# Recognizing an acidic loop on an acyl carrier protein

An exposed loop that mixes acidic and aliphatic residues makes competing demands on an antibody. Its hydrocarbon gains from burial, while its carboxylates and backbone need polar partners to replace the water they lose. The target here, an acyl carrier protein from an unclassified Streptomyces, presents such a loop between helical segments.

Target sequence: MTVQEDQQVHPAQPAQTAVPVPPVQSVADVRVVEQQLCELFAEVLGLPDIDPQDSFFDLGGHSLLASRLVRSVSTRYGVKVPLRRFYEAPTAAAVAQHLHTA

Starting antibody Fv: VH: QVQLQESGPGLVKPSQTLSLSCTVSGGSINGRVSVWSWIRQYPGKGLEWIGYIYYKGSTSYNPSLKSRITISQHTSENQFSLKLNSVTVADTAVYYCARYNPNGSDGGATTIWGQGTMVTVSS VL: QSVLTQPPSASGSPGQSVTISCTGTSSDIGLYDHVSWYQHHPGKAPKLIISEVSNRPSGVPDRFSGSKSGNTASLTVSGLQAEDEAEYYCSSGPSSKKYVFGGGTKLTVL

Computed backbone of the complex, before any changes:
Amino acid sequence: MTVQEDQQVHPAQPAQTAVPVPPVQSVADVRVVEQQLCELFAEVLGLPDIDPQDSFFDLGGHSLLASRLVRSVSTRYGVKVPLRRFYEAPTAAAVAQHLHTA
Amino acid sequence: QVQLQESGPGLVKPSQTLSLSCTVSGGSINGRVSVWSWIRQYPGKGLEWIGYIYYKGSTSYNPSLKSRITISQHTSENQFSLKLNSVTVADTAVYYCARYNPNGSDGGATTIWGQGTMVTVSS
Amino acid sequence: QSVLTQPPSASGSPGQSVTISCTGTSSDIGLYDHVSWYQHHPGKAPKLIISEVSNRPSGVPDRFSGSKSGNTASLTVSGLQAEDEAEYYCSSGPSSKKYVFGGGTKLTVL
Repeated sequence: MTVQEDQQVHPAQPAQTAVPVPPVQSVADVRVVEQQLCELFAEVLGLPDIDPQDSFFDLGGHSLLASRLVRSVSTRYGVKVPLRRFYEAPTAAAVAQHLHTA
Repeated sequence: QVQLQESGPGLVKPSQTLSLSCTVSGGSINGRVSVWSWIRQYPGKGLEWIGYIYYKGSTSYNPSLKSRITISQHTSENQFSLKLNSVTVADTAVYYCARYNPNGSDGGATTIWGQGTMVTVSS
Repeated sequence: QSVLTQPPSASGSPGQSVTISCTGTSSDIGLYDHVSWYQHHPGKAPKLIISEVSNRPSGVPDRFSGSKSGNTASLTVSGLQAEDEAEYYCSSGPSSKKYVFGGGTKLTVL
């Protein structure tokens, strides 16, 4: 029996000036996303956990699983992750950075 | 080829601690992404997962047994172990060790089981 | 923790086909392909016969096949032979620190 939790954080923004923008995402936001991605990688790969720098393909990933992963990420975060970019850096850390800067 | 063999006492008295070892040959207990499990089968019943230890040392235990379980790696002996505290006759079962690896020798996920060892809890 | 549901028994005559079901949640079965099937003859080690829903390891006869639809995985044993009489278990995991087993199905060859 296993328990797990997913979570995400969005800073609330006050509308005090003419153009209050959402807060710039912090290092903590990237770290939260990175951990969420490690959990997603582990689910797709069938593993208890993975480290953020682990290569998806070194852990038993293959092209069908990679396509499934990238689609799930794009759907969950609303940011397209091109499959080619994933193959170039197939780690939870790299995907988290892509999502942070997109 | 990886092989697993359980060892330990066949008879344990109630309230004692059951201690079992699983000896790994043909591979390393530290083999990457391996998940090392203990599973048992009650007489006339199905399989029950007890817990595992991941190659990196982290553990996960069946919540119904968690307070009584310790699973450990013993790297120098290429073994992993189960301790189950405070046993009762309800812990009488065949105990298996098993290795899961998502990237097995033929490229797919694989699970290899030991032969099992019968443990009877009786006065 | 969830338990995978299997019928307690199944049967067929030699040469026939039998399908054994394994039902769980979307996280156990529907969303991912981490279902395995084990054959267990009494007195022997359980043997992996299907992994990742439908992958058949080397040495497993091709009359064993696996599939899933929704939250139900299925093991089909075609061309039944006497040695197929055994207990069959499904499992899901060990993804995200979950590892669950079905209750088992006793397959009788008539």

All structures and binding outcomes that follow are computed, and none is measured. The prefixes H: and L: mark the antibody's heavy and light chains, each numbered sequentially, and unprefixed residues belong to the target. The site centres on the loop from G46 to D51, with E43, V44, D54, D58, L59 and R68 nearby. Each design is made from and compared with the parent, the best design so far.

## 1. L:H34→F and L:P94→S

With L:H34→F and L:P94→S, predicted affinity is much lower. In the parent, L:H34 hydrogen-bonds to the backbone of E43, V44 and G46, while L:P94 only grazes the loop. Phenylalanine cannot make those bonds, a plausible cause, but the mutant complex is too uncertain to inspect.

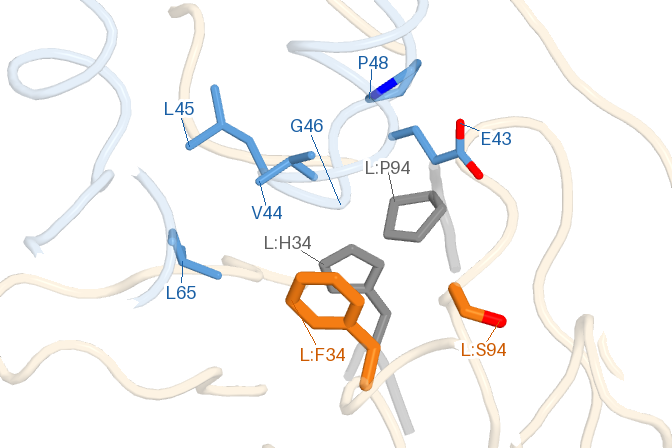
L:H34→F and L:P94→S near target E43 to G46 and P48, with old side chains gray, new ones orange and target residues blue. Throughout, dashed lines are the polar contacts of just the one model drawn; the text goes by what most predictions agree on, which may be fewer bonds.

## 2. L:L31→W

L:L31→W leaves predicted affinity about the same. Leucine only brushes R68, whereas the tryptophan residue makes a backbone hydrogen bond to it. The larger ring brings no evident benefit and is not kept.

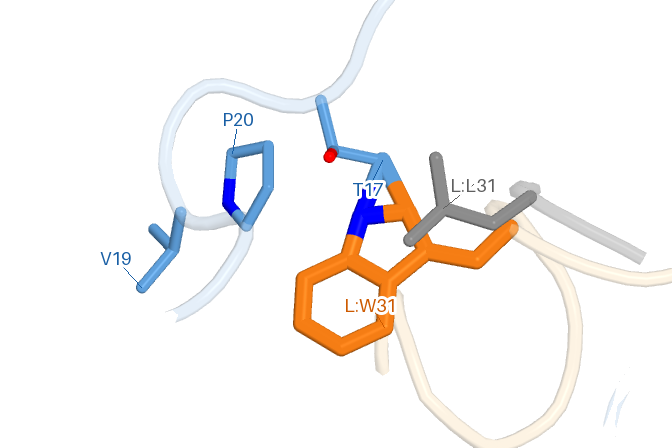
L:L31→W near target T17, V19 and P20, with the old binder overlaid on the new pose.

## 3. H:Y54→R and L:S96→Y

The design carrying H:Y54→R and L:S96→Y is predicted to bind much worse. H:Y54 normally lies against P48 and D49 and bonds to the D49 backbone, and L:S96 pairs backbone to backbone with L47. No reliable arrangement emerges for the mutant, so the cause stays open.

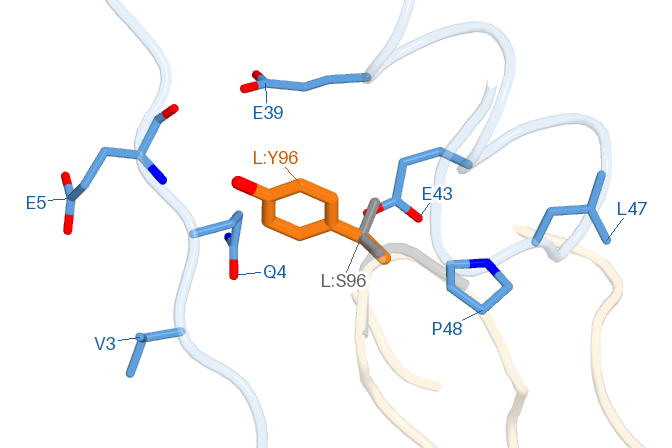
L:S96→Y near target E43, L47 and P48, overlaid on the parent's pose.

## 4. H:Y52→R and L:Y32→A

Combining H:Y52→R with L:Y32→A lowers predicted affinity. Arginine still meets P48, but alanine gives up the tyrosine's contact with E43 and V44, probably for lack of reach. The antibody repositions, and D49 trades its salt bridge with H:K56 for a hydrogen bond with H:S58.

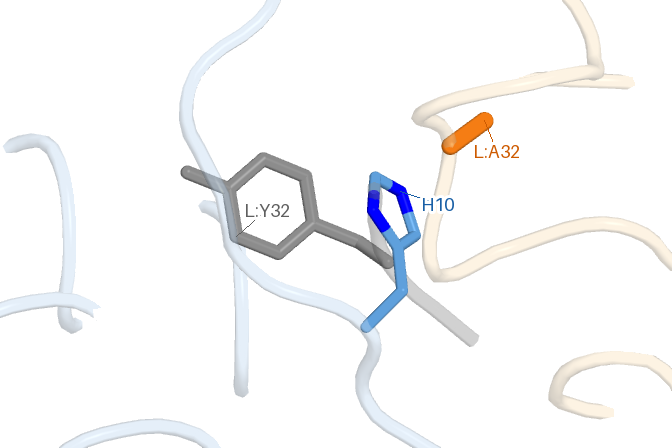
L:Y32→A near target H10, with the old binder overlaid on the new pose.

## 5. L:S96→K

For L:S96→K, predicted affinity is higher. Serine's backbone bond with L47 gives way to a lysine that lies along E43 and forms a salt bridge with it, and L:P94 settles against P48. A long, flexible cation appears to suit this acidic helix residue. This design becomes the parent.

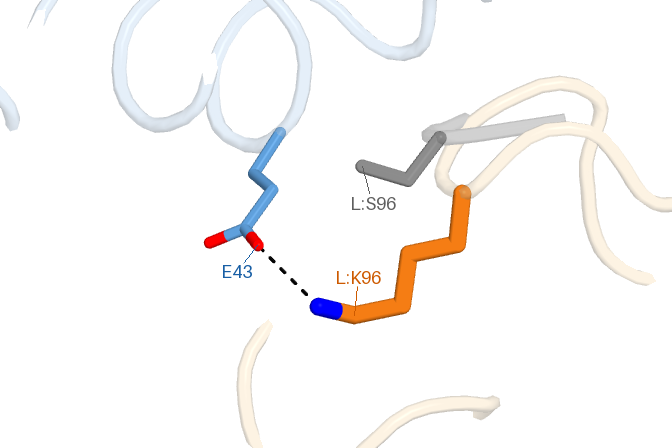
L:S96→K beside target E43, with the old binder overlaid on the new pose.

## 6. H:P102→A and L:G93→S

With H:P102→A and L:G93→S, the antibody is predicted to bind better. Alanine preserves the contact with L47, and serine reaches G46, which glycine did not. H:R32 gains L59 and L:S95 moves from G46 to L47, though the H:K56 bridge to D49 lapses. A closer fit around the loop may explain the gain, and both mutations carry forward.

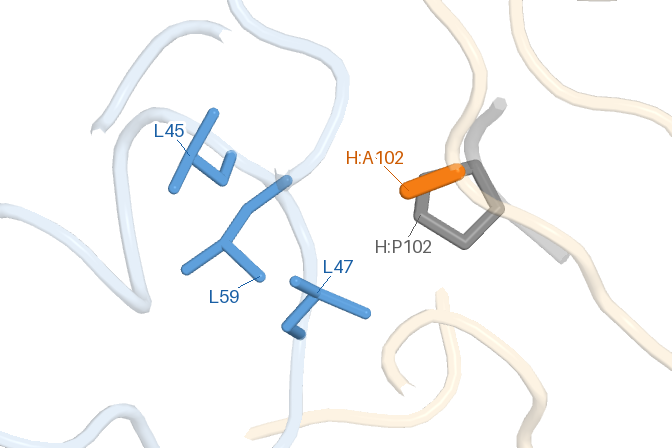
H:P102→A among target L45, L47 and L59.

## 7. H:G108→R and L:S93→G

Predicted affinity is lower after H:G108→R and the reversion L:S93→G. Arginine reaches H62, to which L:E52 now hydrogen-bonds, but the antibody moves and loses the contacts of L:S93 with G46 and L:S95 with L47. Gains at the periphery seem not to offset losses at the centre.

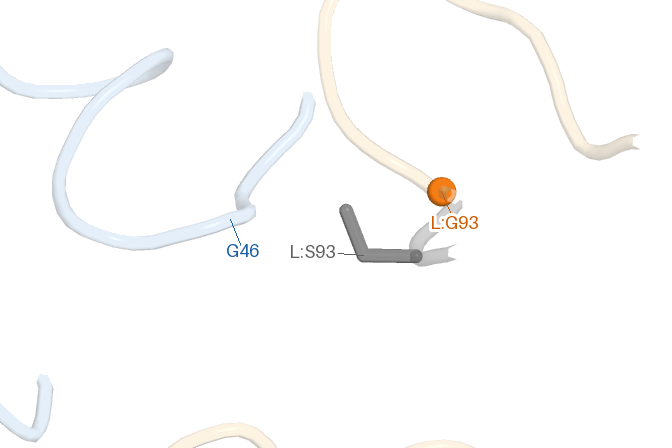
L:S93→G beside target G46.

## 8. L:S93→G and L:S95→R

Pairing L:S93→G with L:S95→R makes predicted affinity much lower. Glycine again leaves G46, and arginine abandons L47 for a salt bridge with E43. As the complex rearranges, L:Y32 loses its hydrogen bond to E43 and its contact with V44, suggesting that the new ion pair displaces useful interactions.

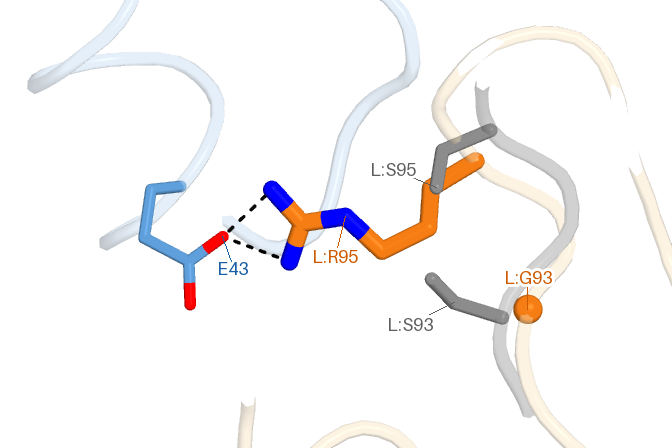
L:S95→R and L:S93→G near target E43, with the old binder overlaid on the new pose.

## 9. H:V33→K and L:P94→M

H:V33→K with L:P94→M is predicted to bind much worse. Lysine keeps L59 and bridges to D51 and D54, while methionine covers G46 to P48, which proline only skimmed. Yet the binder is displaced, parting H:R32 from L59, H:Y54 from L47 and L:S93 from G46. The added bulk may spoil the existing fit.

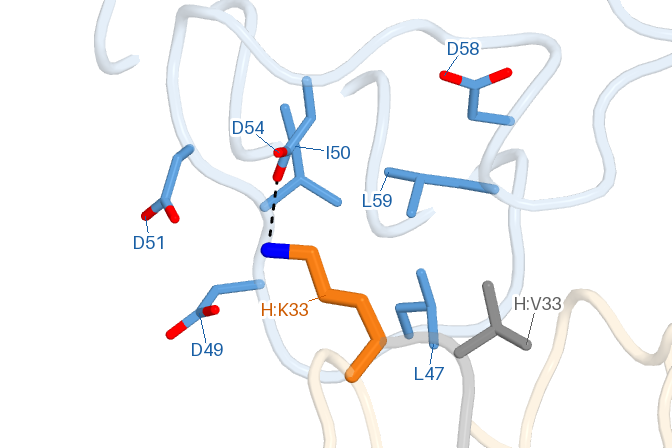
H:V33→K near target D51, D54 and L59.

## 10. H:V33→S and H:Y55→L

Introducing H:V33→S and H:Y55→L gives lower predicted affinity. Serine still touches L59, and leucine loses the tyrosine's faint contact with D51. H:N103 gains D58 and G60, but H:R32, H:Y54 and L:Y32 each lose an interaction. The local changes are too small to explain the result clearly.

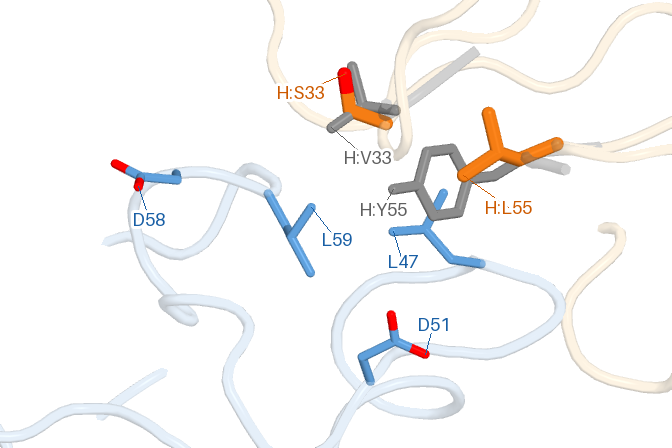
H:V33→S and H:Y55→L near target L47, D51, D58 and L59.

## 11. H:G104→L and L:S95→D

Predicted affinity is much lower with H:G104→L and L:S95→D. The backbone bond from H:G104 to G60 disappears, leaving leucine just grazing H62, and aspartate forfeits the serine's contact with L47. The antibody also slips from V44 and R68. Glycine may permit a close backbone approach, and an acidic site may repel another carboxylate.

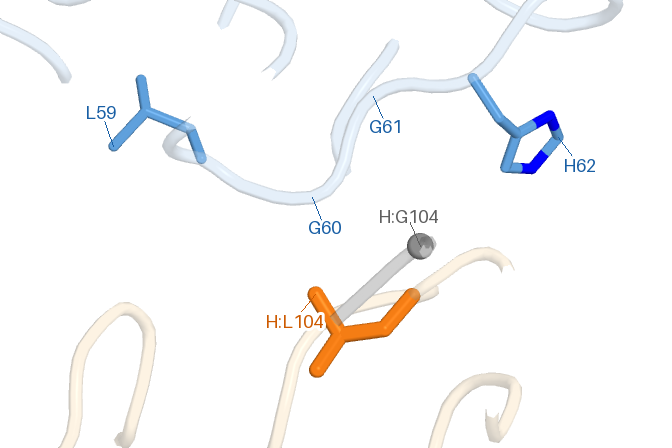
H:G104→L beside target L59 to H62.

## 12. H:Y52→N and L:Y32→F

The combination of H:Y52→N and L:Y32→F is predicted to bind much worse. Asparagine does not reach P48. Phenylalanine stays against E43 and V44 but, lacking the hydroxyl, loses the hydrogen bond to E43, and the R68 contact goes too. Either loss could matter.

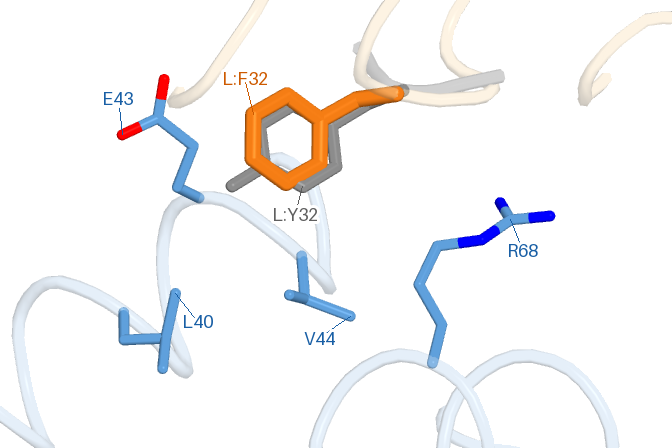
L:Y32→F among target L40, E43, V44 and R68.

## 13. H:V35→W and H:Y52→W

H:V35→W and H:Y52→W together give much lower predicted affinity. Both tryptophans retain P48, and H:W35 adds L47, L59 and a bond to the D49 backbone. However, the complex reorients and H:R32 loses D54 and L59. Such large rings probably crowd the space around P48.

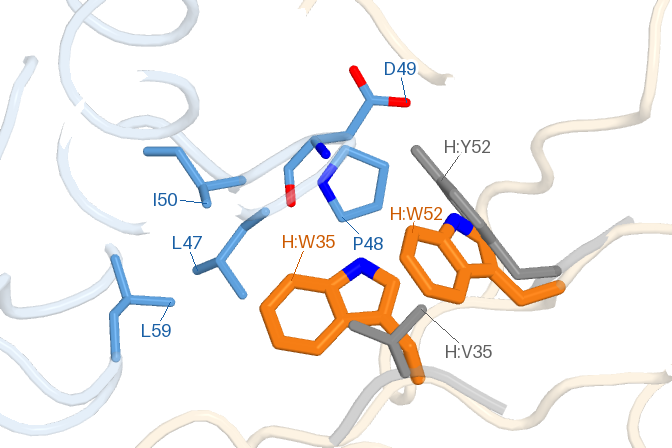
H:V35→W and H:Y52→W near target L47 to I50 and L59, with the old binder overlaid on the new pose.

## 14. H:Y100→N and L:Y32→K

With H:Y100→N and L:Y32→K, the design is predicted to bind much worse. Asparagine drops a marginal contact with G46. Lysine scarcely meets E43 despite its complementary charge, and misses V44 and R68 as the binder moves. Charge seems a poor substitute for the tyrosine ring.

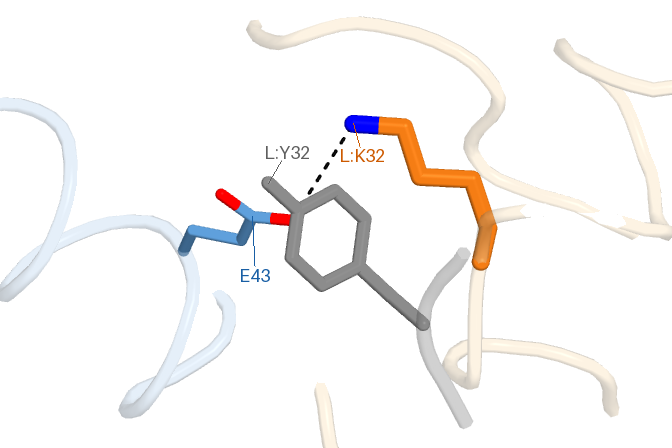
L:Y32→K beside target E43, with the old binder overlaid on the new pose.

## 15. H:V33→G and H:G108→R

Predicted affinity is higher with H:V33→G and H:G108→R. Glycine only skims L47 and L59, where valine rested on L59, and arginine just reaches H62. Elsewhere, H:K56 regains D49 and H:N103 engages the D58 backbone and G60, although the L:D33 bridge to R68 and some L47 contacts lapse. The benefit may be indirect and cannot be assigned to either mutation, since H:G108→R also appears in the weaker design 7. This is the new parent.

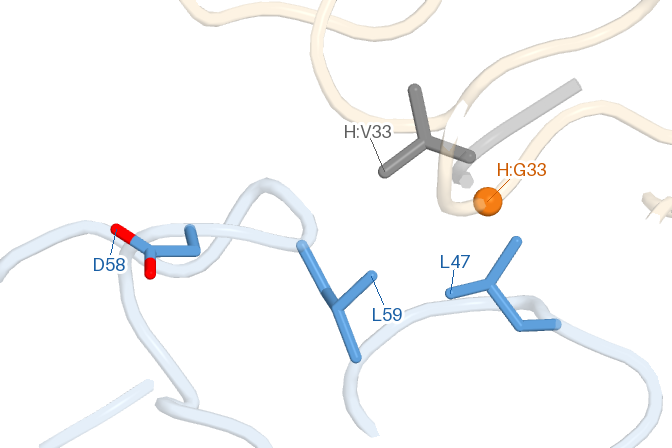
H:V33→G near target L47, D58 and L59.

## 16. H:Y100→N and L:Y32→D

H:Y100→N plus L:Y32→D leaves predicted affinity much lower. Neither new residue holds the target, so the tyrosine contacts with E43, V44 and R68 vanish, and the repositioned H:A102 leaves L47. Aspartate is short and may be repelled by E43, though the loss of H:Y100 could contribute, as in design 14.

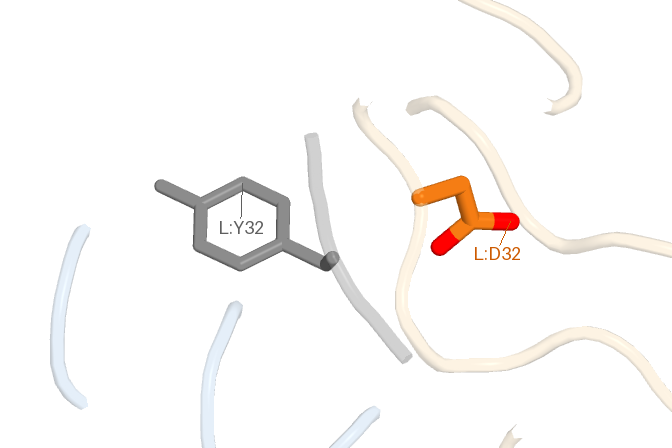
L:Y32→D, with no target residue close enough to be drawn.

## 17. H:Y52→L and H:N103→R

The antibody with H:Y52→L and H:N103→R is predicted to bind much worse. Leucine fails to engage P48. Arginine keeps G60 but bonds to the backbone of F57 instead of D58, and H:K56 loses D49. A weakened hold on P48 and D49 is a plausible cause.

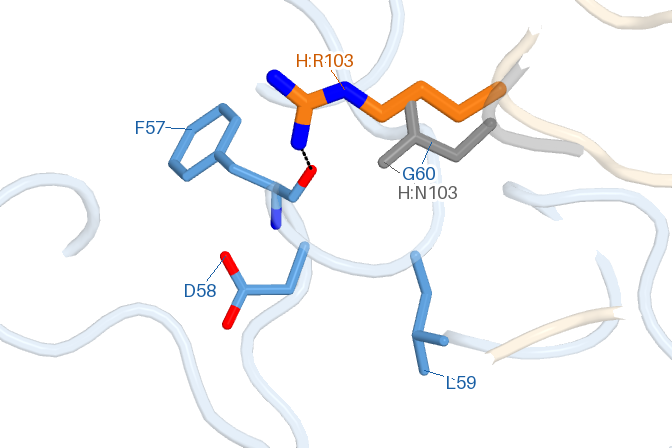
H:N103→R beside target F57 to G60.

## What the target asks of a binder

Design 15 is the best overall and is predicted to bind much better than the starting antibody. It carries H:V33→G, H:P102→A, H:G108→R, L:G93→S and L:S96→K.

Final sequence: VH: QVQLQESGPGLVKPSQTLSLSCTVSGGSINGRGSVWSWIRQYPGKGLEWIGYIYYKGSTSYNPSLKSRITISQHTSENQFSLKLNSVTVADTAVYYCARYNANGSDGRATTIWGQGTMVTVSS VL: QSVLTQPPSASGSPGQSVTISCTGTSSDIGLYDHVSWYQHHPGKAPKLIISEVSNRPSGVPDRFSGSKSGNTASLTVSGLQAEDEAEYYCSSSPSKKKYVFGGGTKLTVL

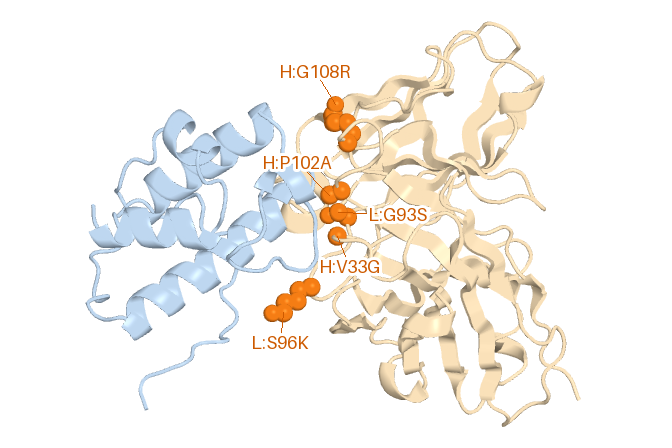
The final complex, with the target pale blue, the binder pale orange and side chains that differ from the start as orange spheres.

The predictions favor a close fit around the loop. H:V35, H:Y52 and H:Y54 surround P48, while the small H:A102 and L:S93 meet L47 and G46. Polar side chains satisfy the target's backbone: L:H34 at E43, V44 and G46, H:Y54 at D49, and H:N103 at D58. L:Y32 supplies both a ring for V44 and R68 and a hydrogen bond to E43. Every design replacing L:Y32 or H:Y52 has lower predicted affinity, though each also carries another mutation.

Positive charge is favored at the rim, where H:K56 pairs with D49 and D51, and H:R32 with D58. L:S96→K is the only gain traced to a single mutation, although its bridge to E43 is not among the final model's main contacts.

The predictions argue against shortening the interface tyrosines, removing the hydrogen-bonding groups of L:H34 or L:Y32, and adding bulk or charge at H:V35, H:G104, L:S95 or heavy-chain position 33. At this site, new contacts tend not to pay when they push the antibody out of its existing fit.